# Shaping a minibinder against a RepL domain protein

A phenylalanine on the target's N-terminal strand marked this site, sitting where an exposed strand edge met a largely hydrophobic helical face. The target was a plasmid replication protein RepL domain-containing protein from a marine metagenome, and the binder had 88 residues. All structures and binding effects described here came from computation, not experiment.

Target sequence: MFNKFQLGTAPATLLANNKLSSDAALVLLKMMYKINRVNMVIGTPKTICEKSGMTLHDFHRGLRALKKSDFIRKYTKKEYMLNPDVMFNGNDKQYFIVKHMWETQTSRGLRRG

Starting binder: MSKKKKKREIIFKILKKAFSLLLQLPDVNGKKFEFEFDDEDEEEDEEELDEETLMAKLKELEEEVKKKKNKKEIKAKVLKLIFSLPKF

Folding the sequences together gives this model.
């Protein structure tokens, strides 16, 4: 049985065209490293960027760029979700569930703030 | 240039090149790179990570792409390199 892992080409394309800053790329790399089974990163900016060599200032600058590109969405103070079309590991049924969470969670974030 | 800033520049350079290598492979499926792993695959890599080691791995992968070696193996090695960067 094979495990399937997928990366979106959009971040690679932006990097190749010099349209993704180093701050954004480093934050994205850290998020990809830390996602859970439902593409969520649990933690505050401080705990997420711990041992990354990034200041919180640089982290927020990179995160802002990733939000603008719709690669990452903030759900709560301690919950970030990586776009399943940027990275996803699982079968097609799991993808559908995670993609649905991605699409519906945008309303949750807007209502809270 | 500070040591921390230099390290971040090295990581960014390697990441950019690693993604570029993935884009050069002919089996890109539209908007996604797809990776498949056998259940029999093992993680053997317990190396210390420094700039020289990371650059050597990158150079090796560049040569493997040029020689059109096994693309499944190349993709797995590139992904492994990408996920080693947060440990650097």
């Amino acid at each position: 049985m094979f495990n399937k892992f997928q990366l979106g080409t959009a971040p690679a394309t932006l990097l190749a065209n010099n349209k993704l800053s180093s701050d954004a790329a480093l934050v994205l790399l850290k998020m990809m490293y830390k996602i859970n089974r439902v593409n969520m990163v649990i933690g505050t900016p401080k705990t997420i960027c711990e041992k990354s060599g990034m200041t919180l200032h640089d982290f927020h600058r990179g995160l802002r760029a990733l939000k603008k590109s719709d690669f990452i969405r903030k759900y709560t103070k301690k919950e970030y979700m990586l776009n399943p079309d940027v990275m996803f590991n699982g079968n097609d049924k799991q993808y559908f569930i995670v993609k649905h969470m991605w699409e519906t969670q945008t309303s949750r974030g807007l209502r809270r703030g | 240039m500070s040591k921390k800033k230099k390290k971040r520049e090295i990581i960014f350079k390697i990441l950019k090149k690693a993604f570029s290598l993935l884009l050069q492979l002919p089996d890109v499926n539209g908007k996604k790179f797809e990776f498949e792993f056998d259940d029999e695959d093992e993680e053997e890599d317990e190396e210390e990570l420094d700039e020289e080691t990371l650059m050597a791995k990158l150079k090796e992968l560049e040569e493997e792409v040029k020689k059109k070696k096994n693309k499944k193996e190349i993709k797995a090695k590139v992904l492994k390199l990408i996920f080693s960067l947060p440990k650097f």

In the starting model, the binder's strand paired with the target's through backbone hydrogen bonds to Asn3, Phe5 and Leu7. The binder's first helix lay across target Ala12, Leu15, Ala25 and Leu26, while its third helix reached target Phe5, Leu29 and Tyr33. Each mutant was built from the running best, initially this design, and compared with it.

## Leu15 to Trp and Phe33 to Met

This mutant scored far below the starting design. The tryptophan reached further, adding target Leu15, Leu28 and Met32. The methionine kept the backbone bond to target Leu7 but lost Gly8 and Ala12, and binder Phe37 lost its pairing with target Asn3. Extra bulk may have disturbed the strand's seating.

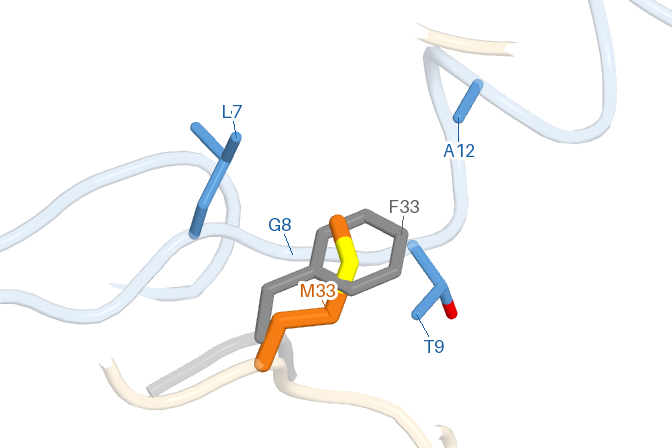
Binder Phe33 to Met beside target Leu7, Gly8, Thr9 and Ala12, with the old side chain gray, the new one orange and the target blue. Each close-up shows one of several predicted models, with close polar atoms joined by dashes; some don't hold up in repeat predictions, and the text doesn't count them.

## Glu42 to Met and Phe88 to Gln

The pair was predicted to be strongly deleterious. Neither original residue had a stable hold on the target, nor did the methionine, while the glutamine settled against target Lys51. The contacts did not explain the drop.

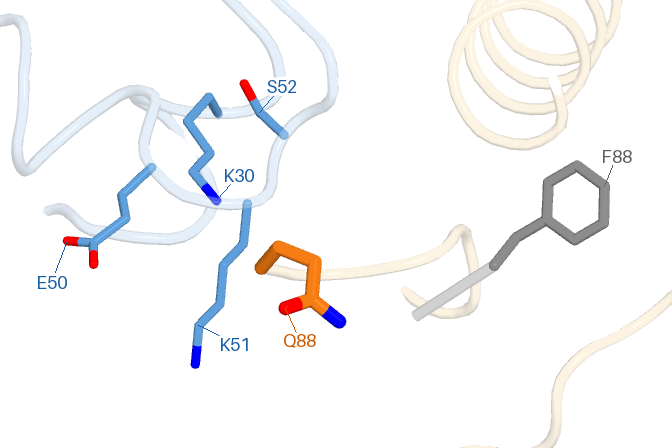
Binder Phe88 to Gln near target Lys30, Glu50, Lys51 and Ser52, with the old binder laid onto the new pose.

## Asp39 to Glu and Phe83 to Arg

This mutant ranked worse. Either acid at binder position 39 only grazed the target. Binder Phe83, however, had nestled among target Phe5, Met32, Tyr33 and Met87, whereas arginine merely brushed Tyr33. A charge probably suited that greasy patch poorly.

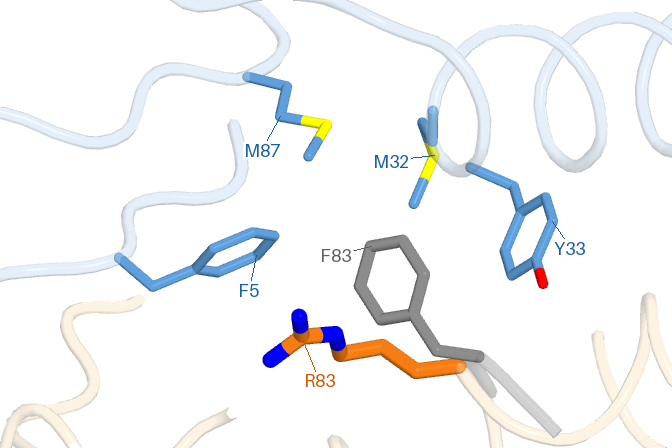
Binder Phe83 to Arg with target Phe5, Met32, Tyr33 and Met87.

## Lys32 to Thr and Asp39 to Tyr

Together these scored far below the running best. Binder Lys32 had hydrogen-bonded to target Gln6 and formed a salt bridge with Asp85. The short, neutral threonine did neither, touching Leu7 instead. The tyrosine found no lasting partner, and the backbone bond to target Asn3 disappeared.

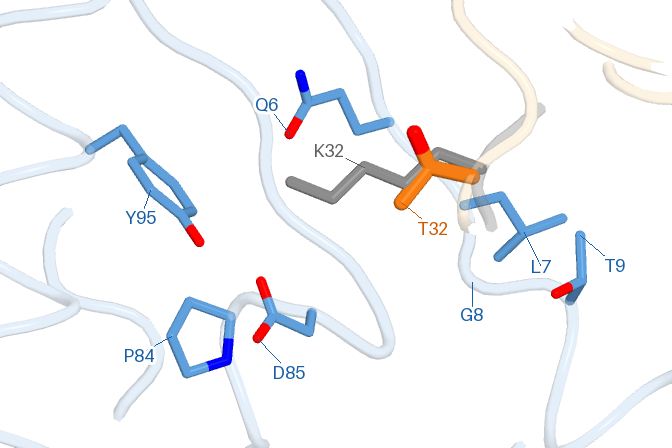
Binder Lys32 to Thr near target Gln6, Leu7 and Asp85.

## Lys32 to Arg and Phe83 to Tyr

Though conservative, this combination was predicted to be deleterious. Arginine preserved the links to target Gln6 and Asp85. Tyrosine kept most of the phenylalanine's neighbours but lost target Met87, and binder Lys87 left target Tyr33. The added hydroxyl may have been awkward in that patch.

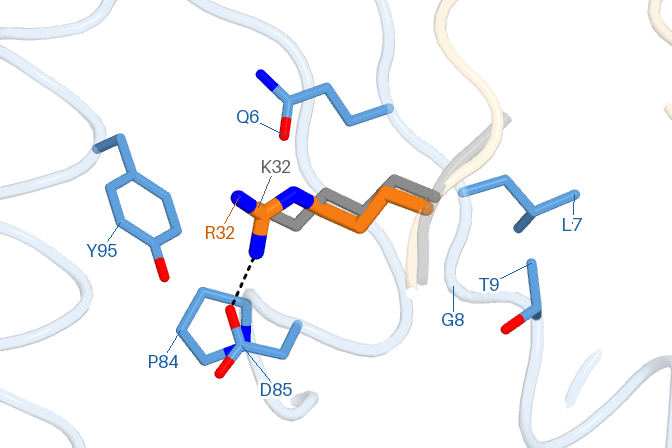
Binder Lys32 to Arg near target Gln6, Leu7 and Asp85.

## Leu23 to Phe and Leu79 to Val

The mutant ranked much worse. The new ring extended from target Ala12 to Thr9 and Thr13, and valine still met Phe5. But binder Phe33 lost target Ala12, and binder Leu15 lost target Leu29, so the ring may have displaced useful neighbours.

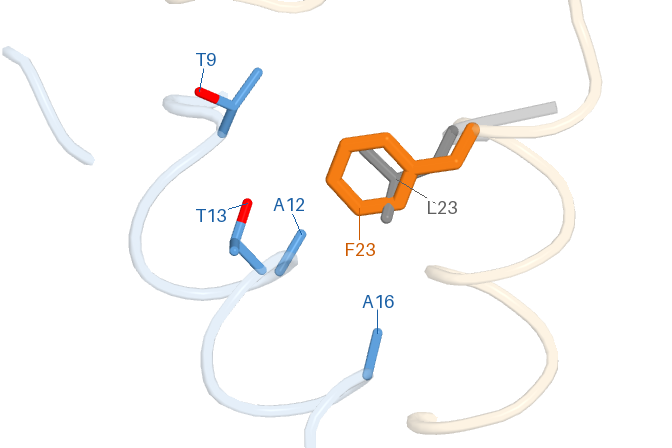
Binder Leu23 to Phe beside target Thr9, Ala12, Thr13 and Ala16.

## Leu79 to Glu and Pro86 to Glu

Two glutamates in the third helix scored below the running best. The first all but lost target Phe5, and the second kept Tyr33 but lost Leu29. Binder Leu85 and Lys87 also came away, suggesting that carboxylates fitted this nonpolar surface badly.

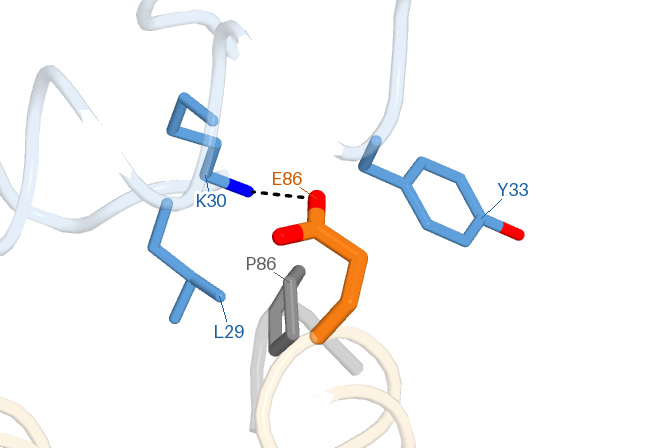
Binder Pro86 to Glu with target Leu29, Lys30 and Tyr33.

## Glu34 to Ser and Phe83 to Ile

This pair also ranked worse. Serine, like the glutamate before it, only skimmed the target strand. Isoleucine retained just a faint contact with target Phe5, so a shorter, branched hydrophobe apparently could not span the patch as the ring had.

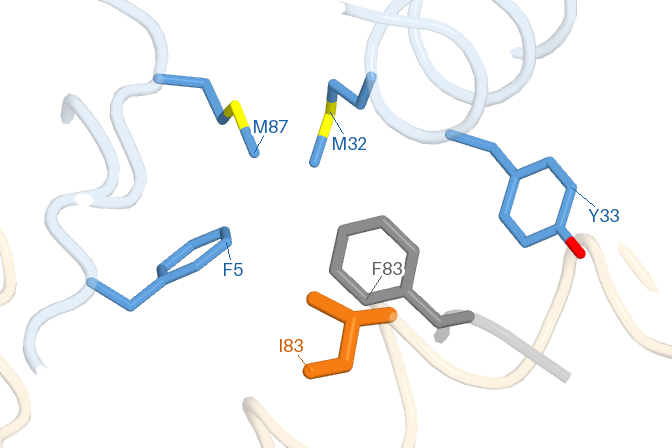
Binder Phe83 to Ile with target Phe5, Met32, Tyr33 and Met87.

## Phe83 to Tyr and Leu85 to Phe

These mutations were predicted to be strongly deleterious. The tyrosine kept target Phe5 and Met87 but lost Met32 and Tyr33, while the new phenylalanine added Tyr33 to its contact with Leu29. Further off, binder Arg8 lost its salt bridge to target Asp23. The larger pair seemed to shift the interface.

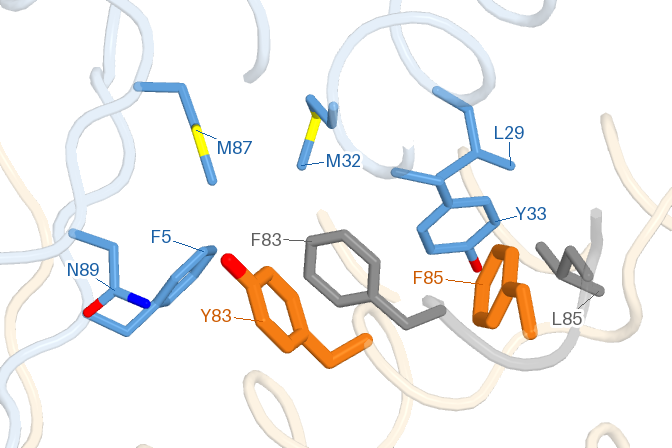
Binder Phe83 to Tyr and Leu85 to Phe among target Phe5, Leu29, Met32, Tyr33 and Met87.

## Glu36 to Arg and Phe83 to Ile

The result ranked worse than the starting design. Arginine lay against target Phe2 but brought a positive charge close to target Lys4. Isoleucine again withdrew from the hydrophobic patch, only brushing Tyr33. Either could have contributed.

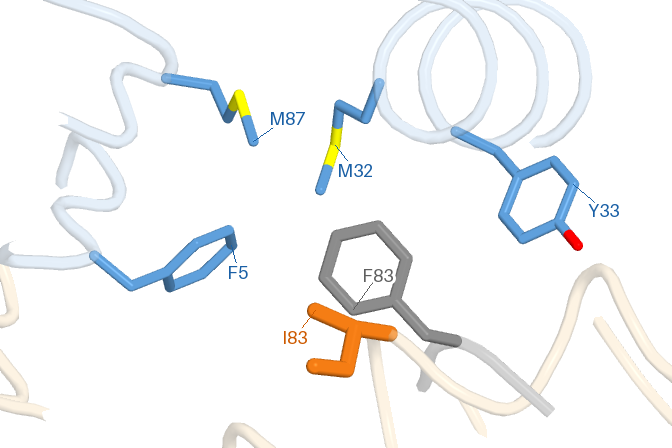
Binder Phe83 to Ile against target Phe5, Met32, Tyr33 and Met87.

## Phe12 to His and Lys87 to Tyr

This mutant scored far lower, and its position on the target was too uncertain to read contacts from. Binder Phe12 had rested among target Leu15, Ser21, Ser22 and Ala25, and binder Lys87 against Tyr33. The more polar histidine may have removed a hydrophobic anchor.

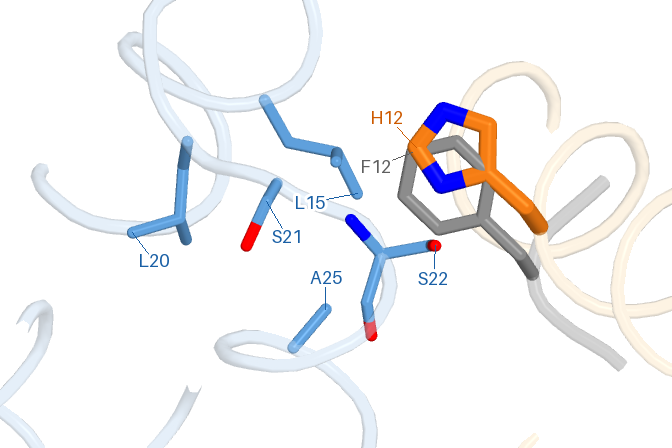
Binder Phe12 to His with target Leu15, Ser21, Ser22 and Ala25.

## Phe35 to Val and Leu79 to Phe

This pair scored above the starting design and became the running best. Valine kept the backbone bond to target Phe5 while its side chain met Leu7 instead. The new phenylalanine covered target Phe5, Leu7 and Met87, where leucine had reached only Phe5. In effect, a ring moved from strand to helix, and the smaller valine plausibly made room for it.

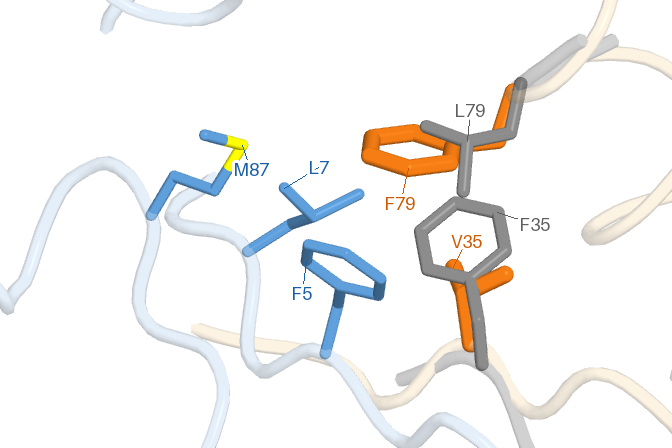
Binder Phe35 to Val and Leu79 to Phe with target Phe5, Leu7 and Met87.

## Phe33 to His and Glu36 to Tyr

Against the new running best, these ranked worse. Histidine preserved the backbone pairing but lost the side-chain contacts with target Leu7 and Thr9. Tyrosine touched target Phe2 and Lys4, yet could not replace the salt bridge that binder Glu36 had by then formed with Lys4.

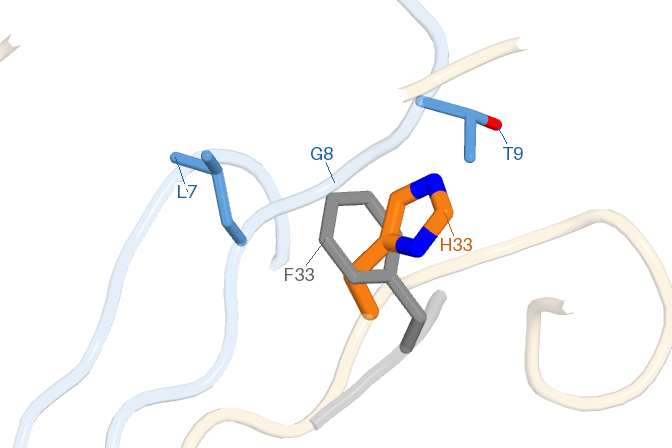
Binder Phe33 to His beside target Leu7, Gly8 and Thr9.

## Val35 to Phe and Pro86 to Ala

The combination was predicted to be deleterious. The restored ring touched both target Phe5 and Leu7, and alanine kept the proline's contacts while adding a backbone hydrogen bond to Lys30. However, binder Glu34 lost its links to target Lys4 and Gln6. Rings at both 35 and 79 may have crowded the strand.

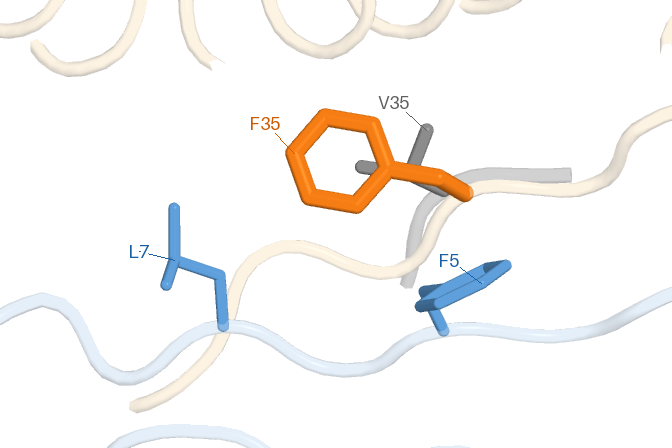
Binder Val35 to Phe with target Phe5 and Leu7.

## Phe12 to Gln and Leu23 to Ile

This mutant ranked far worse and could not be placed reliably on the target. Binder Leu23 had met target Thr9 and Ala12, and Phe12 had covered the patch around Ala25. A second polar replacement at position 12 strengthened the case for a hydrophobic ring, though neither was tested alone.

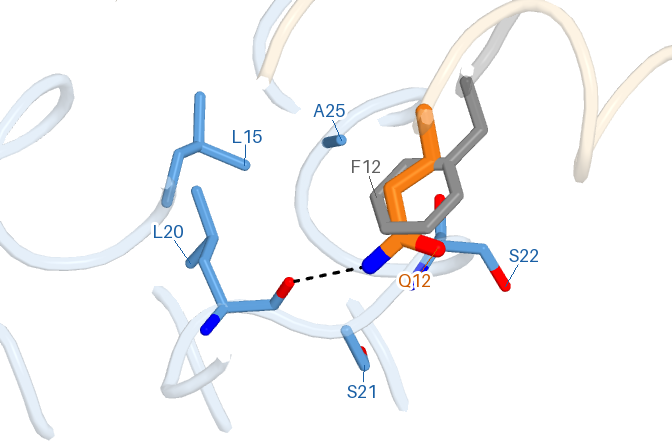
Binder Phe12 to Gln with target Leu15, Ser21, Ser22 and Ala25.

## Lys16 to Ser and Val35 to Tyr

These scored well below the running best. Serine lost the lysine's hydrogen bond to target Asn18 and most of its contact with Leu15, presumably for lack of reach. Tyrosine traded target Leu7 for Phe5, again putting a ring where binder Phe79 already lay.

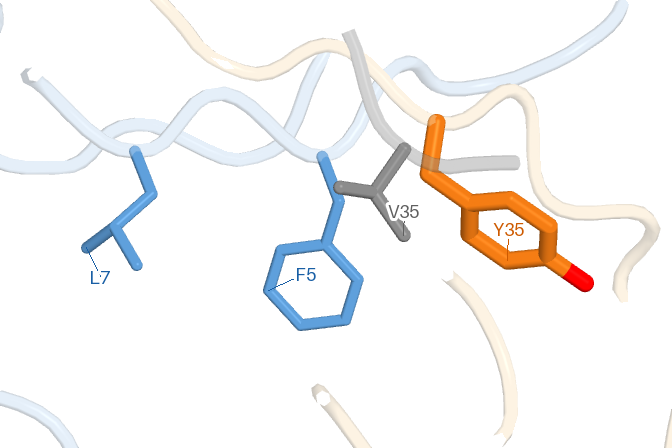
Binder Val35 to Tyr with target Phe5 and Leu7.

## Arg8 to Met and Pro86 to Gly

The pair was predicted to be beneficial and was carried forward. Methionine gave up the salt bridges to target Asp23 and Asp58 but kept Leu26, Gly53 and Met54, so nonpolar contact seemed sufficient there. Glycine lost target Leu29 and Tyr33 and gained a backbone hydrogen bond to Lys30. Alanine had made that bond in a mutant that ranked worse, so the bond alone did not explain the gain.

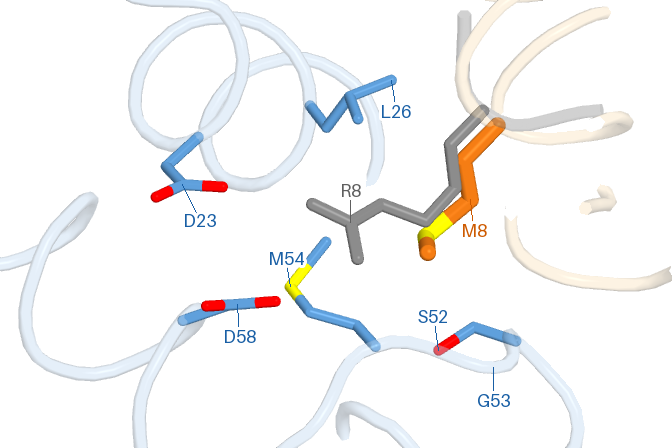
Binder Arg8 to Met with target Asp23, Leu26, Gly53, Met54 and Asp58.

## Val35 to Phe and Phe88 to Leu

This mutant scored far below the running best. By then, binder Phe88 lay among target Leu26, Leu29, Lys30, Ser52 and Met54, with a backbone hydrogen bond to Lys30. Leucine only skimmed Lys30 and Lys51. The ring at 35 again met target Phe5 and Leu7, so crowding there may have compounded the loss.

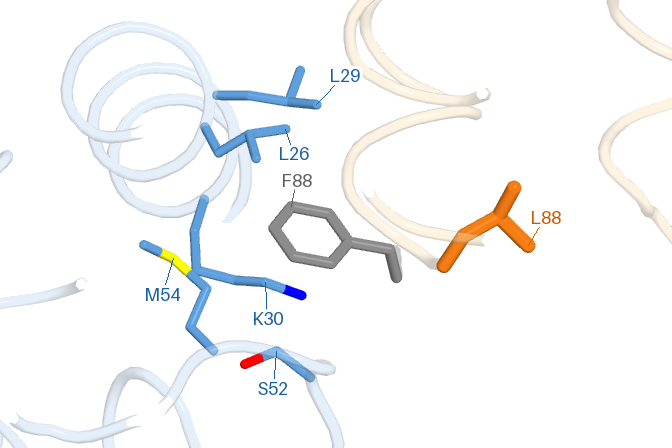
Binder Phe88 to Leu with target Leu26, Leu29, Lys30, Ser52 and Met54.

## The resulting design and the target's preferences

The best design carried Arg8 to Met, Phe35 to Val, Leu79 to Phe and Pro86 to Gly. It ranked better than the start, with a confidently predicted interface.

Final binder: MSKKKKKMEIIFKILKKAFSLLLQLPDVNGKKFEVEFDDEDEEEDEEELDEETLMAKLKELEEEVKKKKNKKEIKAKVFKLIFSLGKF

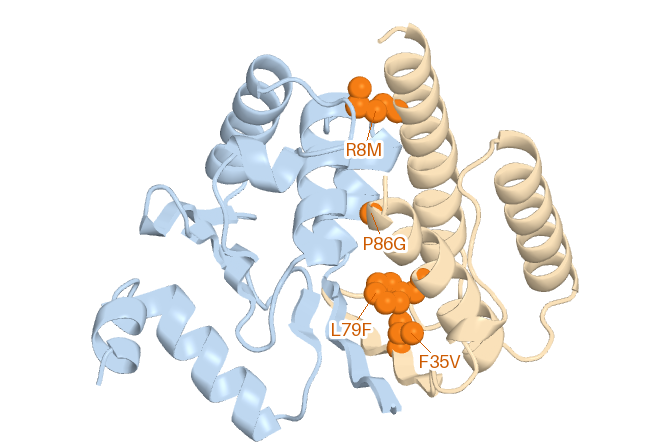
The final complex, target pale blue and binder pale orange, with side chains that differ from the start as orange spheres.

Because mutations came in pairs, preferences at single positions remained inferences. The predictions favored a binder strand paired along the target's N terminus, with Phe33 against target Leu7, a small Val35 partnering Phe79 over target Phe5, and Lys32 reaching target Gln6 and Asp85.

On the helical face, they favored binder Phe12 near target Ala25, Phe83 against target Tyr33 and Met87, and Phe88 beside target Leu26 and Leu29. Leucines at binder positions 15, 23 and 85, a long Lys16 reaching target Asn18, and Met8 together with Gly86 completed the surface. They disfavored charged or polar replacements on the hydrophobic patches, rings in place of those three leucines, and a ring at 35 alongside Phe79.